A protein surface that mixes hydrophobic side chains, exposed backbone and charged groups poses an awkward chemical problem: a binder has to cover the greasy parts without stripping water from polar groups and leaving them unpaired. The site studied here, on a dinitrogenase iron-molybdenum cofactor biosynthesis protein from Thermodesulfobacteriota, spread that mixture across strands, loops and a helix. All structures and binding effects were computed, and none was measured.

Target sequence: MATGPDAADPGIAHFPTPRRYTMRIAIASTDGKSVNEHFGRTLQFWIYDLGPDGVRFVAARPVTPLSTGDPHHPFDEGRFAGIAEAIEDCRRVYCARIGDRPAAELAARGIEVVVQPGPLPAAP

Starting antibody Fv: VH: EVQLVESGGGLVQPGGSLRLSCAASGFTVSSNGMTWVRQAPGKGLEWVSYILNNVNATYYADSVKGRFTISRDNSKNTLYLQMNSLRAEDTAVYYCARIQIIGFFYFFDVWGQGTLVTVSS VL: DIQMTQSPSSLSASVGDRVTITCQASQDINGFLNWYQQKPGKAPKLLIYDASRLQTGVPSRFSGSGSGTDFTFTISSLQPEDIATYYCQQTFKLPYTFGQGTKVEIK

The prefixes H: and L: mark the binder's heavy and light chains, and unprefixed residues belong to the target. Numbering is sequential along each chain. Each step was made on, and compared with, the best design so far, called the reference.

At the start, CDR-H2 lay against the helix around Ala103 and the strand around Val113. CDR-H3 reached a hydrophobic patch around Leu50 and Tyr94, while the light chain met Tyr21 through Met23, Arg92 and Glu112.

## Step 1: L:Phe92

Swapping L:Phe92 to Trp was predicted to be strongly beneficial, and the variant became the reference. Phenylalanine had rested against Tyr21, Thr22 and Met23. Tryptophan kept the latter two contacts and added a hydrogen bond from its backbone to Arg91. The larger ring may have settled the loop where its main chain could pair with the target.

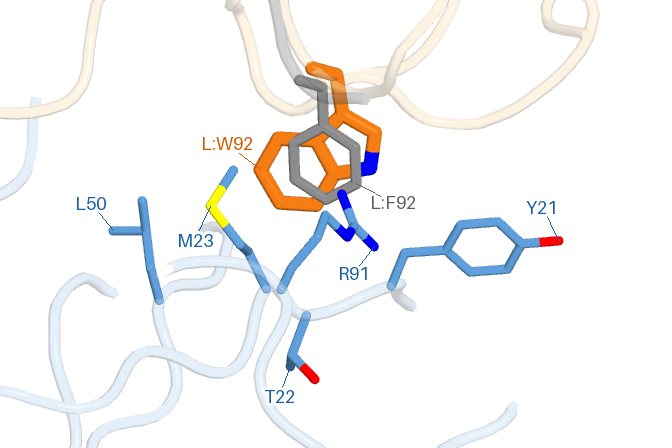
L:Phe92 to Trp, with the old side chain in gray, the new one in orange, and target residues Tyr21, Thr22, Met23, Leu50 and Arg91 in blue. Dashes in these pictures mark polar contacts in a single prediction; the description keeps to bonds found in a majority of the models.

## Step 2: H:Tyr106

With H:Tyr106 to Phe, predicted affinity rose, and the swap was kept. The ring stayed against Arg92 and now also met Val114. Nearby, H:Ile101 reached Val114 and the H:Gly103 backbone bonded to Tyr94, although L:Asn30 left Pro52. Removing the hydroxyl probably let the ring sit more comfortably beside the nonpolar valine.

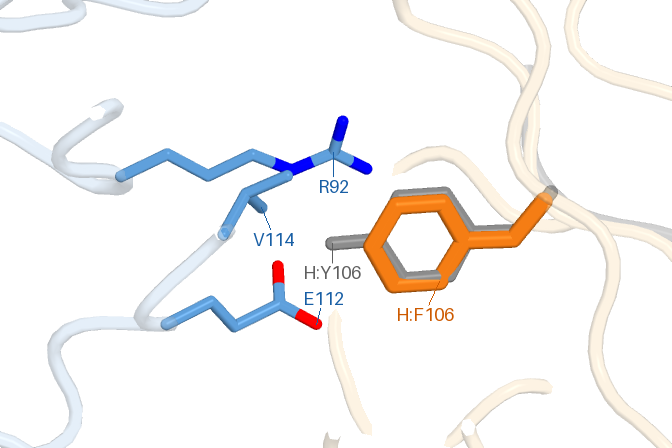
H:Tyr106 to Phe beside Arg92, Glu112 and Val114.

## Step 3: H:Val55, L:Asn30 and L:Trp92

Combining H:Val55 to Asn, L:Asn30 to Asp and L:Trp92 to Tyr was predicted to be strongly deleterious, so the reference stood. There, the valine covered Ile98 and Ala103, the asparagine grazed Leu50 through Pro52, and the tryptophan engaged Thr22, Met23 and Arg91. The variant could not be placed reliably on the target. An amide facing hydrophobic residues was a plausible cost, but no single swap could be blamed.

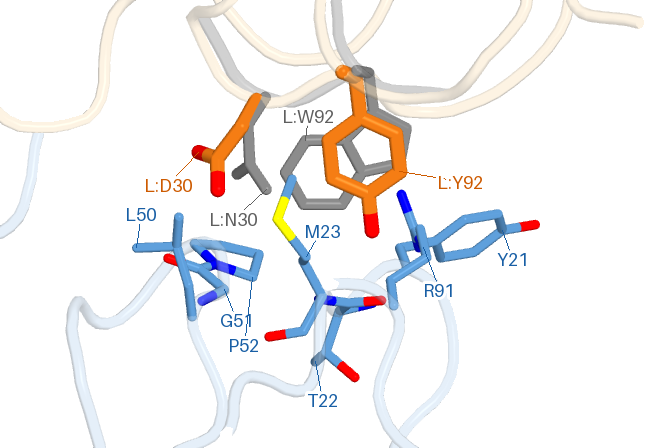
L:Trp92 to Tyr and L:Asn30 to Asp, laid onto the earlier design's pose, near Tyr21 through Met23, Leu50 through Pro52, and Arg91.

## Step 4: H:Tyr59, L:Thr91 and L:Tyr96

Predicted affinity fell sharply with H:Tyr59 to Trp, L:Thr91 to Ser and L:Tyr96 to Glu, and all were discarded. H:Tyr59 had hydrogen-bonded to the backbone of Ile111 and Val113, L:Tyr96 had bonded to Glu112, and L:Thr91 had only brushed Arg92. No dependable binding arrangement emerged. Losing the H:Tyr59 hydroxyl and bringing a negative charge toward Glu112 could both have contributed.

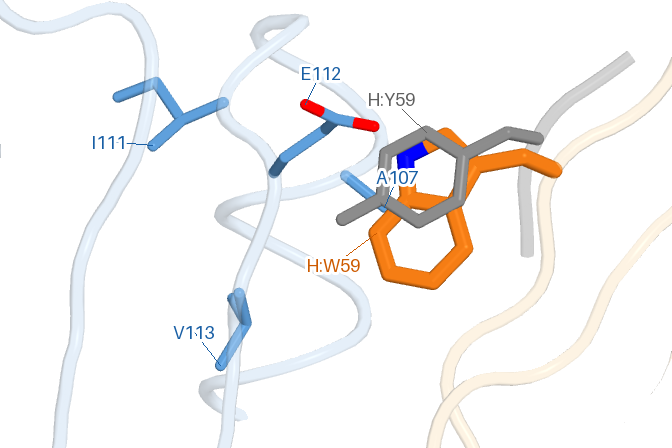
H:Tyr59 to Trp beside Ala107, Ile111, Glu112 and Val113.

## Step 5: L:Trp92

Returning L:Trp92 to Phe was predicted to be strongly deleterious, and tryptophan stayed. Its contacts with Thr22, Met23 and Arg91 gave way to a complex too uncertain to interpret. The direction agreed with step 1, though the contacts did not explain why a residue accommodated at the start now left the whole pose in doubt.

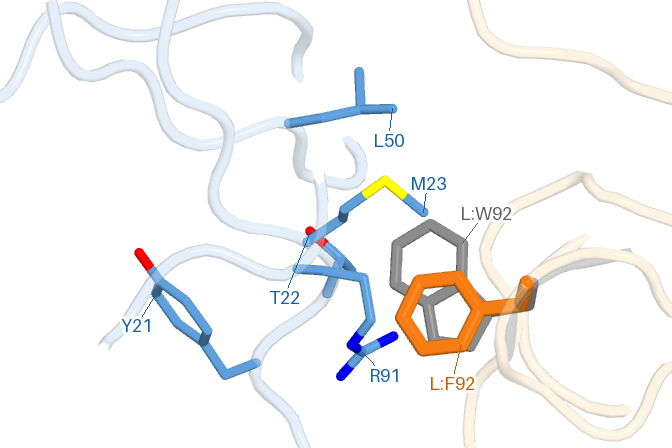
L:Trp92 to Phe near Tyr21, Thr22, Met23 and Arg91.

## Step 6: H:Ala57 and H:Phe106

Pairing H:Ala57 to Leu with H:Phe106 to Leu lowered predicted affinity greatly, and neither was kept. The alanine had touched Ala103, and the phenylalanine had lain against Arg92 and Val114. The variant's position was unresolved, so crowding at the helix and loss of a flat ring beside the arginine remained conjectures.

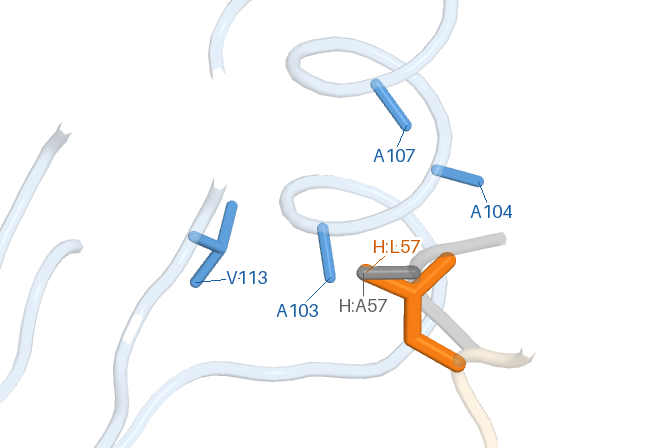
H:Ala57 to Leu near Ala103, Ala104, Ala107 and Val113.

## Step 7: H:Val55 and H:Phe106

H:Val55 to Pro with H:Phe106 to Met was predicted to be highly deleterious, leaving the reference unchanged. Proline retained Ile98 and Ala103 and added Gly99 and Asp100, but methionine lost Val114 and only skimmed Arg92 and Glu112. Backbone hydrogen bonds vanished from H:Asn56 to Asp100, H:Ile101 to Gln116 and H:Gly103 to Tyr94. A constrained proline and a flexible methionine may each have disturbed their loops.

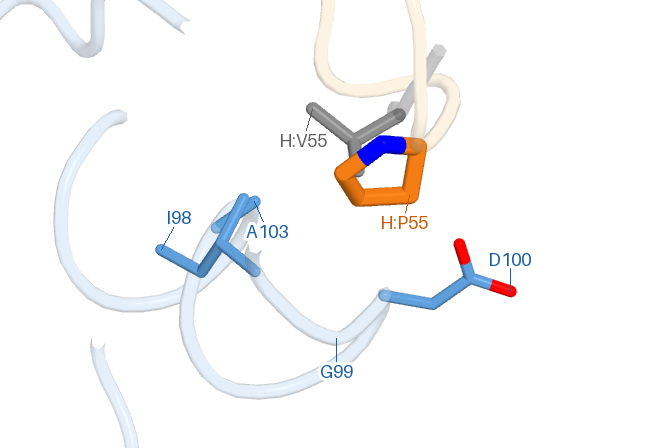
H:Val55 to Pro beside Ile98, Gly99, Asp100 and Ala103.

## Step 8: H:Tyr50 and L:Gly31

H:Tyr50 to Asn together with L:Gly31 to Leu was predicted to be beneficial, and both were carried forward. The first gave up a hydrogen bond to Glu112, while the second reached Pro124 from a position that had lacked a stable contact. H:Asn53 and H:Asn56 settled against Val115 and Asp100, respectively, as H:Leu52 eased off Val113 and H:Ala57 left Ala103. New hydrophobic cover on the proline may have helped, as may the shift in CDR-H2.

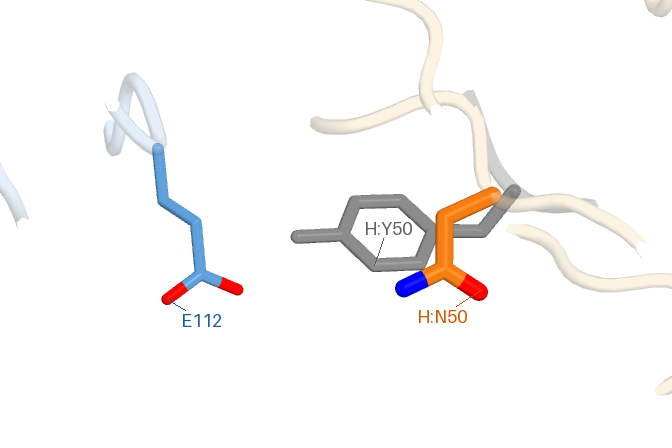
H:Tyr50 to Asn near Glu112.

## Step 9: H:Phe104

Changing H:Phe104 to Ile made predicted affinity fall steeply, and the swap was dropped. The ring had nestled among the target's Ile25, Leu50, Val55, Tyr94 and Pro121 through Ala123. Of these, isoleucine reached only Leu50, although its backbone still bonded to Arg92. The light chain also lost contacts with Leu50 and Gly51. Hydrophobicity alone was apparently insufficient in a pocket shaped for a broad ring.

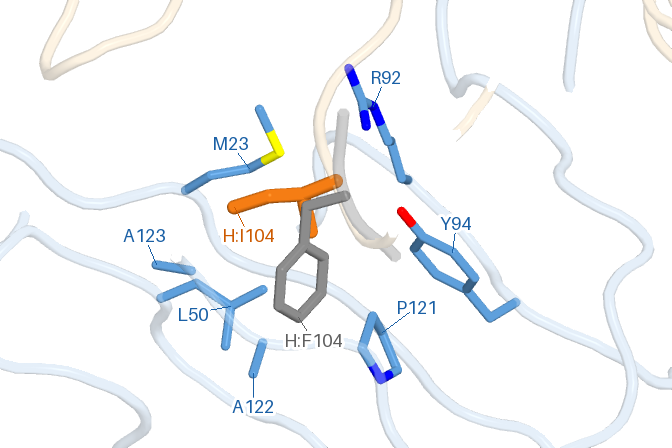
H:Phe104 to Ile among Met23, Leu50, Arg92, Tyr94 and Pro121 through Ala123.

## Step 10: H:Ser30

H:Ser30 to Asn was predicted to be neutral and was not adopted. Neither residue made a lasting contact with the target, so exchanging small polar groups presumably left the interface undisturbed.

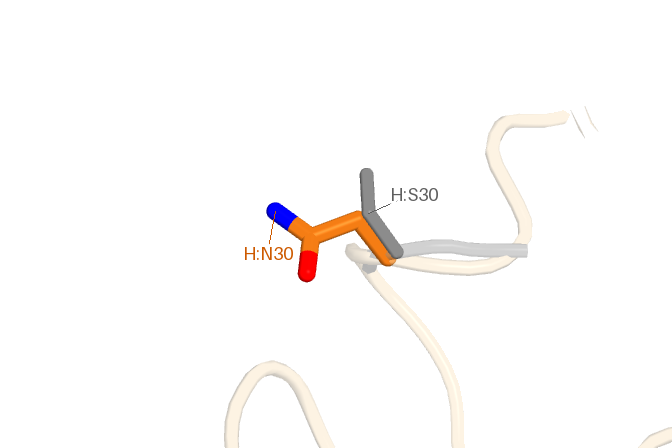
H:Ser30 to Asn, with no target residue close enough to be drawn.

## Step 11: H:Ala57

H:Ala57 to Phe brought a large fall in predicted affinity, so alanine remained. The ring exchanged alanine's contact with Val113 for Ala103, Ala104 and Ala107, and CDR-H3 gained contacts too. However, H:Val55 lost Ala103, H:Asn56 stopped packing against Asp100, and H:Tyr59 lost Ala107. The bulky group seemed to reach the helix by prying its neighbours away from it.

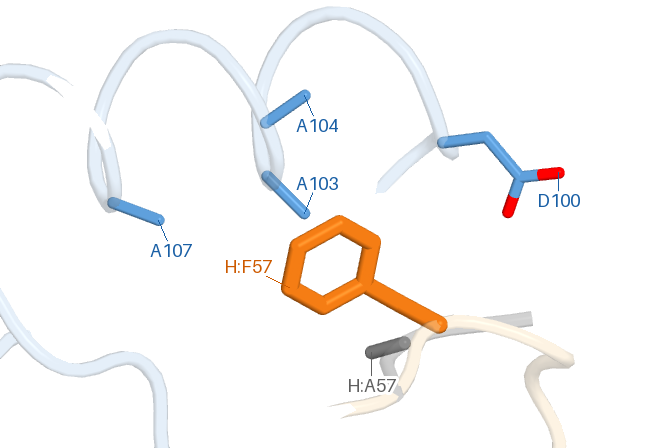
H:Ala57 to Phe, with the old binder laid onto the new pose, beside Asp100, Ala103, Ala104 and Ala107.

## Step 12: H:Asn53, H:Ile101 and H:Phe106

The set of H:Asn53 to Leu, H:Ile101 to Ser and H:Phe106 to Gln was predicted to be strongly deleterious and was set aside. The asparagine had bonded to the Val115 backbone, the isoleucine had lightly touched Val114 and Gln116, and the ring had covered Arg92 and Val114. No trustworthy pose was found. Leucine's side chain cannot hydrogen-bond and glutamine offers little nonpolar surface, so several mismatches may have added up.

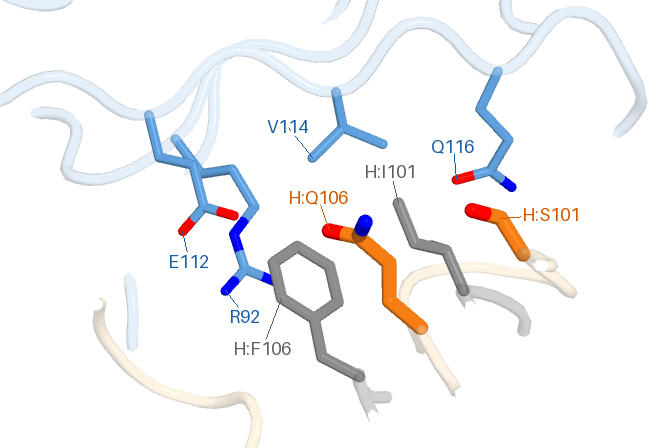
H:Phe106 to Gln and H:Ile101 to Ser near Arg92, Glu112, Val114 and Gln116.

## Step 13: H:Leu52, H:Phe107 and L:Asn30

Predicted affinity rose with H:Leu52 to Ala, H:Phe107 to Pro and L:Asn30 to Trp, giving a new reference. Tryptophan replaced a hydrogen bond to the Gly51 backbone with broad packing across Tyr21, Leu50, Gly51, Pro52 and Pro124. The two heavy-chain positions had little or no target contact before or after. Elsewhere, CDR-H2 gained contacts with Val115 and Ala103, while CDR-H3 lost its bond to Tyr94 and its hold on Ala122 and Ala123. The indole offered a plausible explanation, but its share was not isolated.

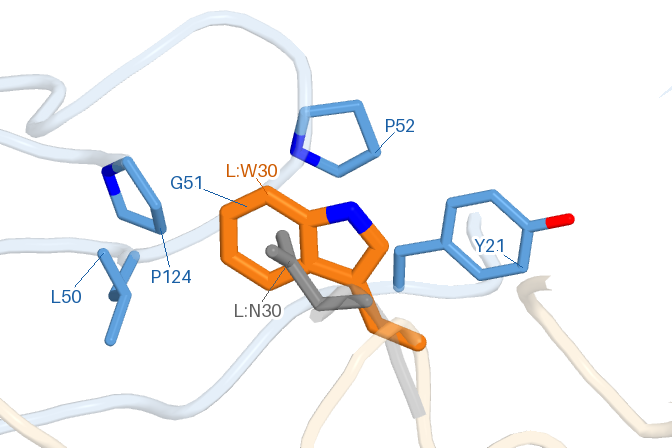
L:Asn30 to Trp among Tyr21, Leu50, Gly51, Pro52 and Pro124.

## Step 14: L:Trp92

Swapping L:Trp92 to Asp left predicted affinity about level, and the reference kept tryptophan. Aspartate surrendered the packing against Tyr21 through Met23 but preserved the backbone hydrogen bond to Arg91 and formed a salt bridge with it. Meanwhile, L:Trp30 picked up Thr22. Charge pairing probably offset the lost ring, and the backbone bond shared by Trp and Asp may have mattered more than size.

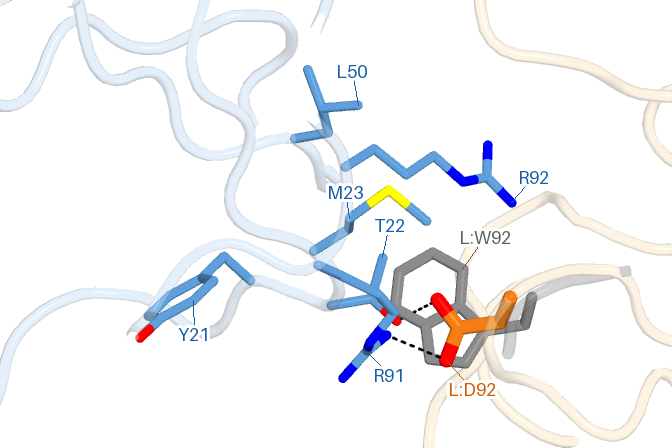
L:Trp92 to Asp near Tyr21, Thr22, Met23, Arg91 and Arg92.

## Step 15: L:Leu31 and L:Thr91

L:Leu31 to Phe with L:Thr91 to Arg was predicted to be highly deleterious, and neither was retained. Phenylalanine scarcely reached Pro124, which leucine had covered. Arginine put a positive charge near Arg92, where threonine had made only glancing contact. Repulsion, poorer packing or both likely outweighed the contacts gained by L:Trp30 and H:Phe106.

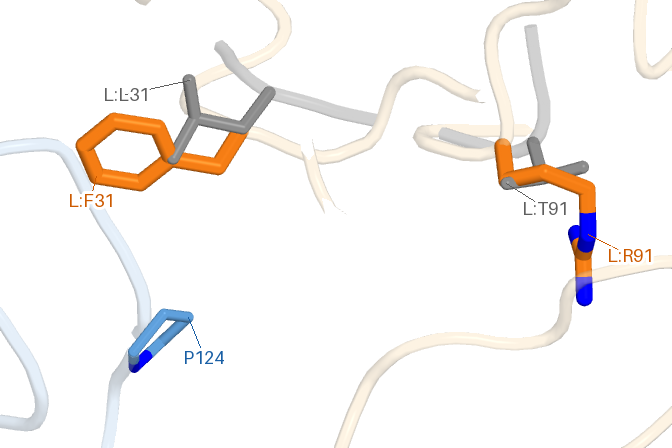
L:Thr91 to Arg and L:Leu31 to Phe, shown with Pro124.

## Step 16: H:Tyr59

With H:Tyr59 to Gly, predicted affinity fell sharply, and the reference stood. Tyrosine had lain against Ala107, Ile111 and Glu112 while hydrogen-bonding to the backbone of Ile111 and Val113. Glycine kept none of this. The position appeared to need a side chain that could both cover the surface and satisfy exposed backbone.

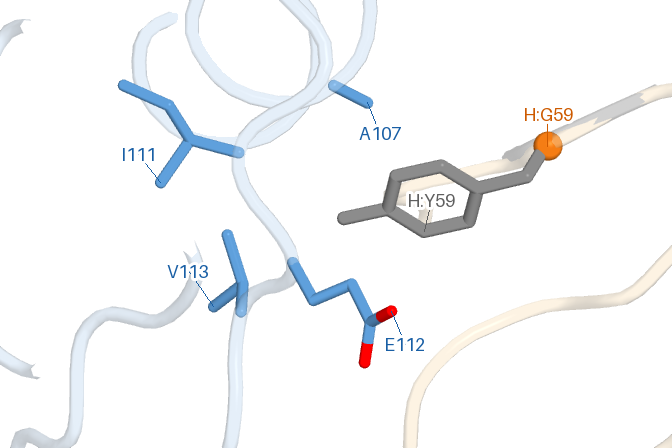
H:Tyr59 to Gly beside Ala107, Ile111, Glu112 and Val113.

## Step 17: H:Ala57 and L:Lys93

H:Ala57 to Leu plus L:Lys93 to Ser was predicted to be strongly deleterious and was not carried forward. Both positions kept their partners, with leucine against Ala103 and Val113 and serine against Arg91. Despite gains at Asp100 and Gln116, H:Asn53 and H:Asn54 lost their packing against Val115, and H:Val55 left Ala103. Displacement of neighbours, as in step 11, was a reasonable inference, though the serine could also have contributed.

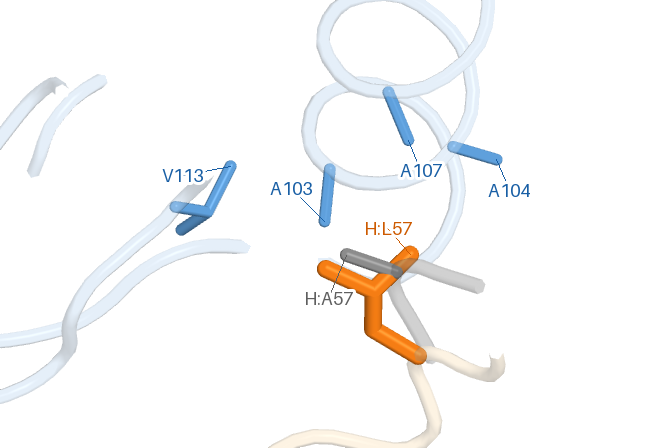
H:Ala57 to Leu beside Ala103, Ala104, Ala107 and Val113.

## The resulting design

The best design came from step 13, with predicted affinity far above the start. It carried H:Tyr50 to Asn, H:Leu52 to Ala, H:Tyr106 to Phe, H:Phe107 to Pro, L:Asn30 to Trp, L:Gly31 to Leu and L:Phe92 to Trp.

Final sequence: VH: EVQLVESGGGLVQPGGSLRLSCAASGFTVSSNGMTWVRQAPGKGLEWVSNIANNVNATYYADSVKGRFTISRDNSKNTLYLQMNSLRAEDTAVYYCARIQIIGFFFPFDVWGQGTLVTVSS VL: DIQMTQSPSSLSASVGDRVTITCQASQDIWLFLNWYQQKPGKAPKLLIYDASRLQTGVPSRFSGSGSGTDFTFTISSLQPEDIATYYCQQTWKLPYTFGQGTKVEIK

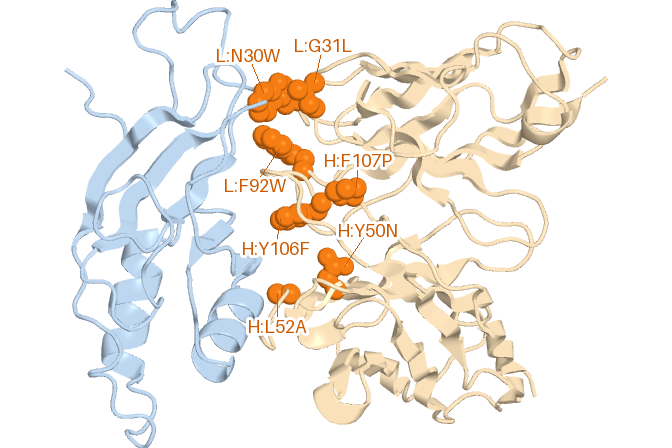
The whole final complex, with the target in pale blue, the binder in pale orange, and side chains that differ from the start as orange spheres.

The predictions favored two aromatic anchors: H:Phe104 in the hydrophobic pocket and H:Tyr59 against the backbone of Ile111 and Val113. They also preferred phenylalanine at H:106 beside Arg92, and either tryptophan or aspartate at L:92, each with a backbone bond to Arg91. Hydrophobic cover from L:Trp30, L:Leu31 and H:Val55, and hydrogen bonds from H:Asn53 and L:Tyr96, belonged to the favored interface, although these positions were tested only in combinations.

The predictions disfavored shrinking either anchor or adding bulk at H:Ala57. With less certainty, they also argued against a positive charge near Arg92 or a negative one near Glu112. Overall, they favored rings fitted to nonpolar surfaces, polar partners for exposed backbone, and a small side chain where CDR-H2 passed close to the helix.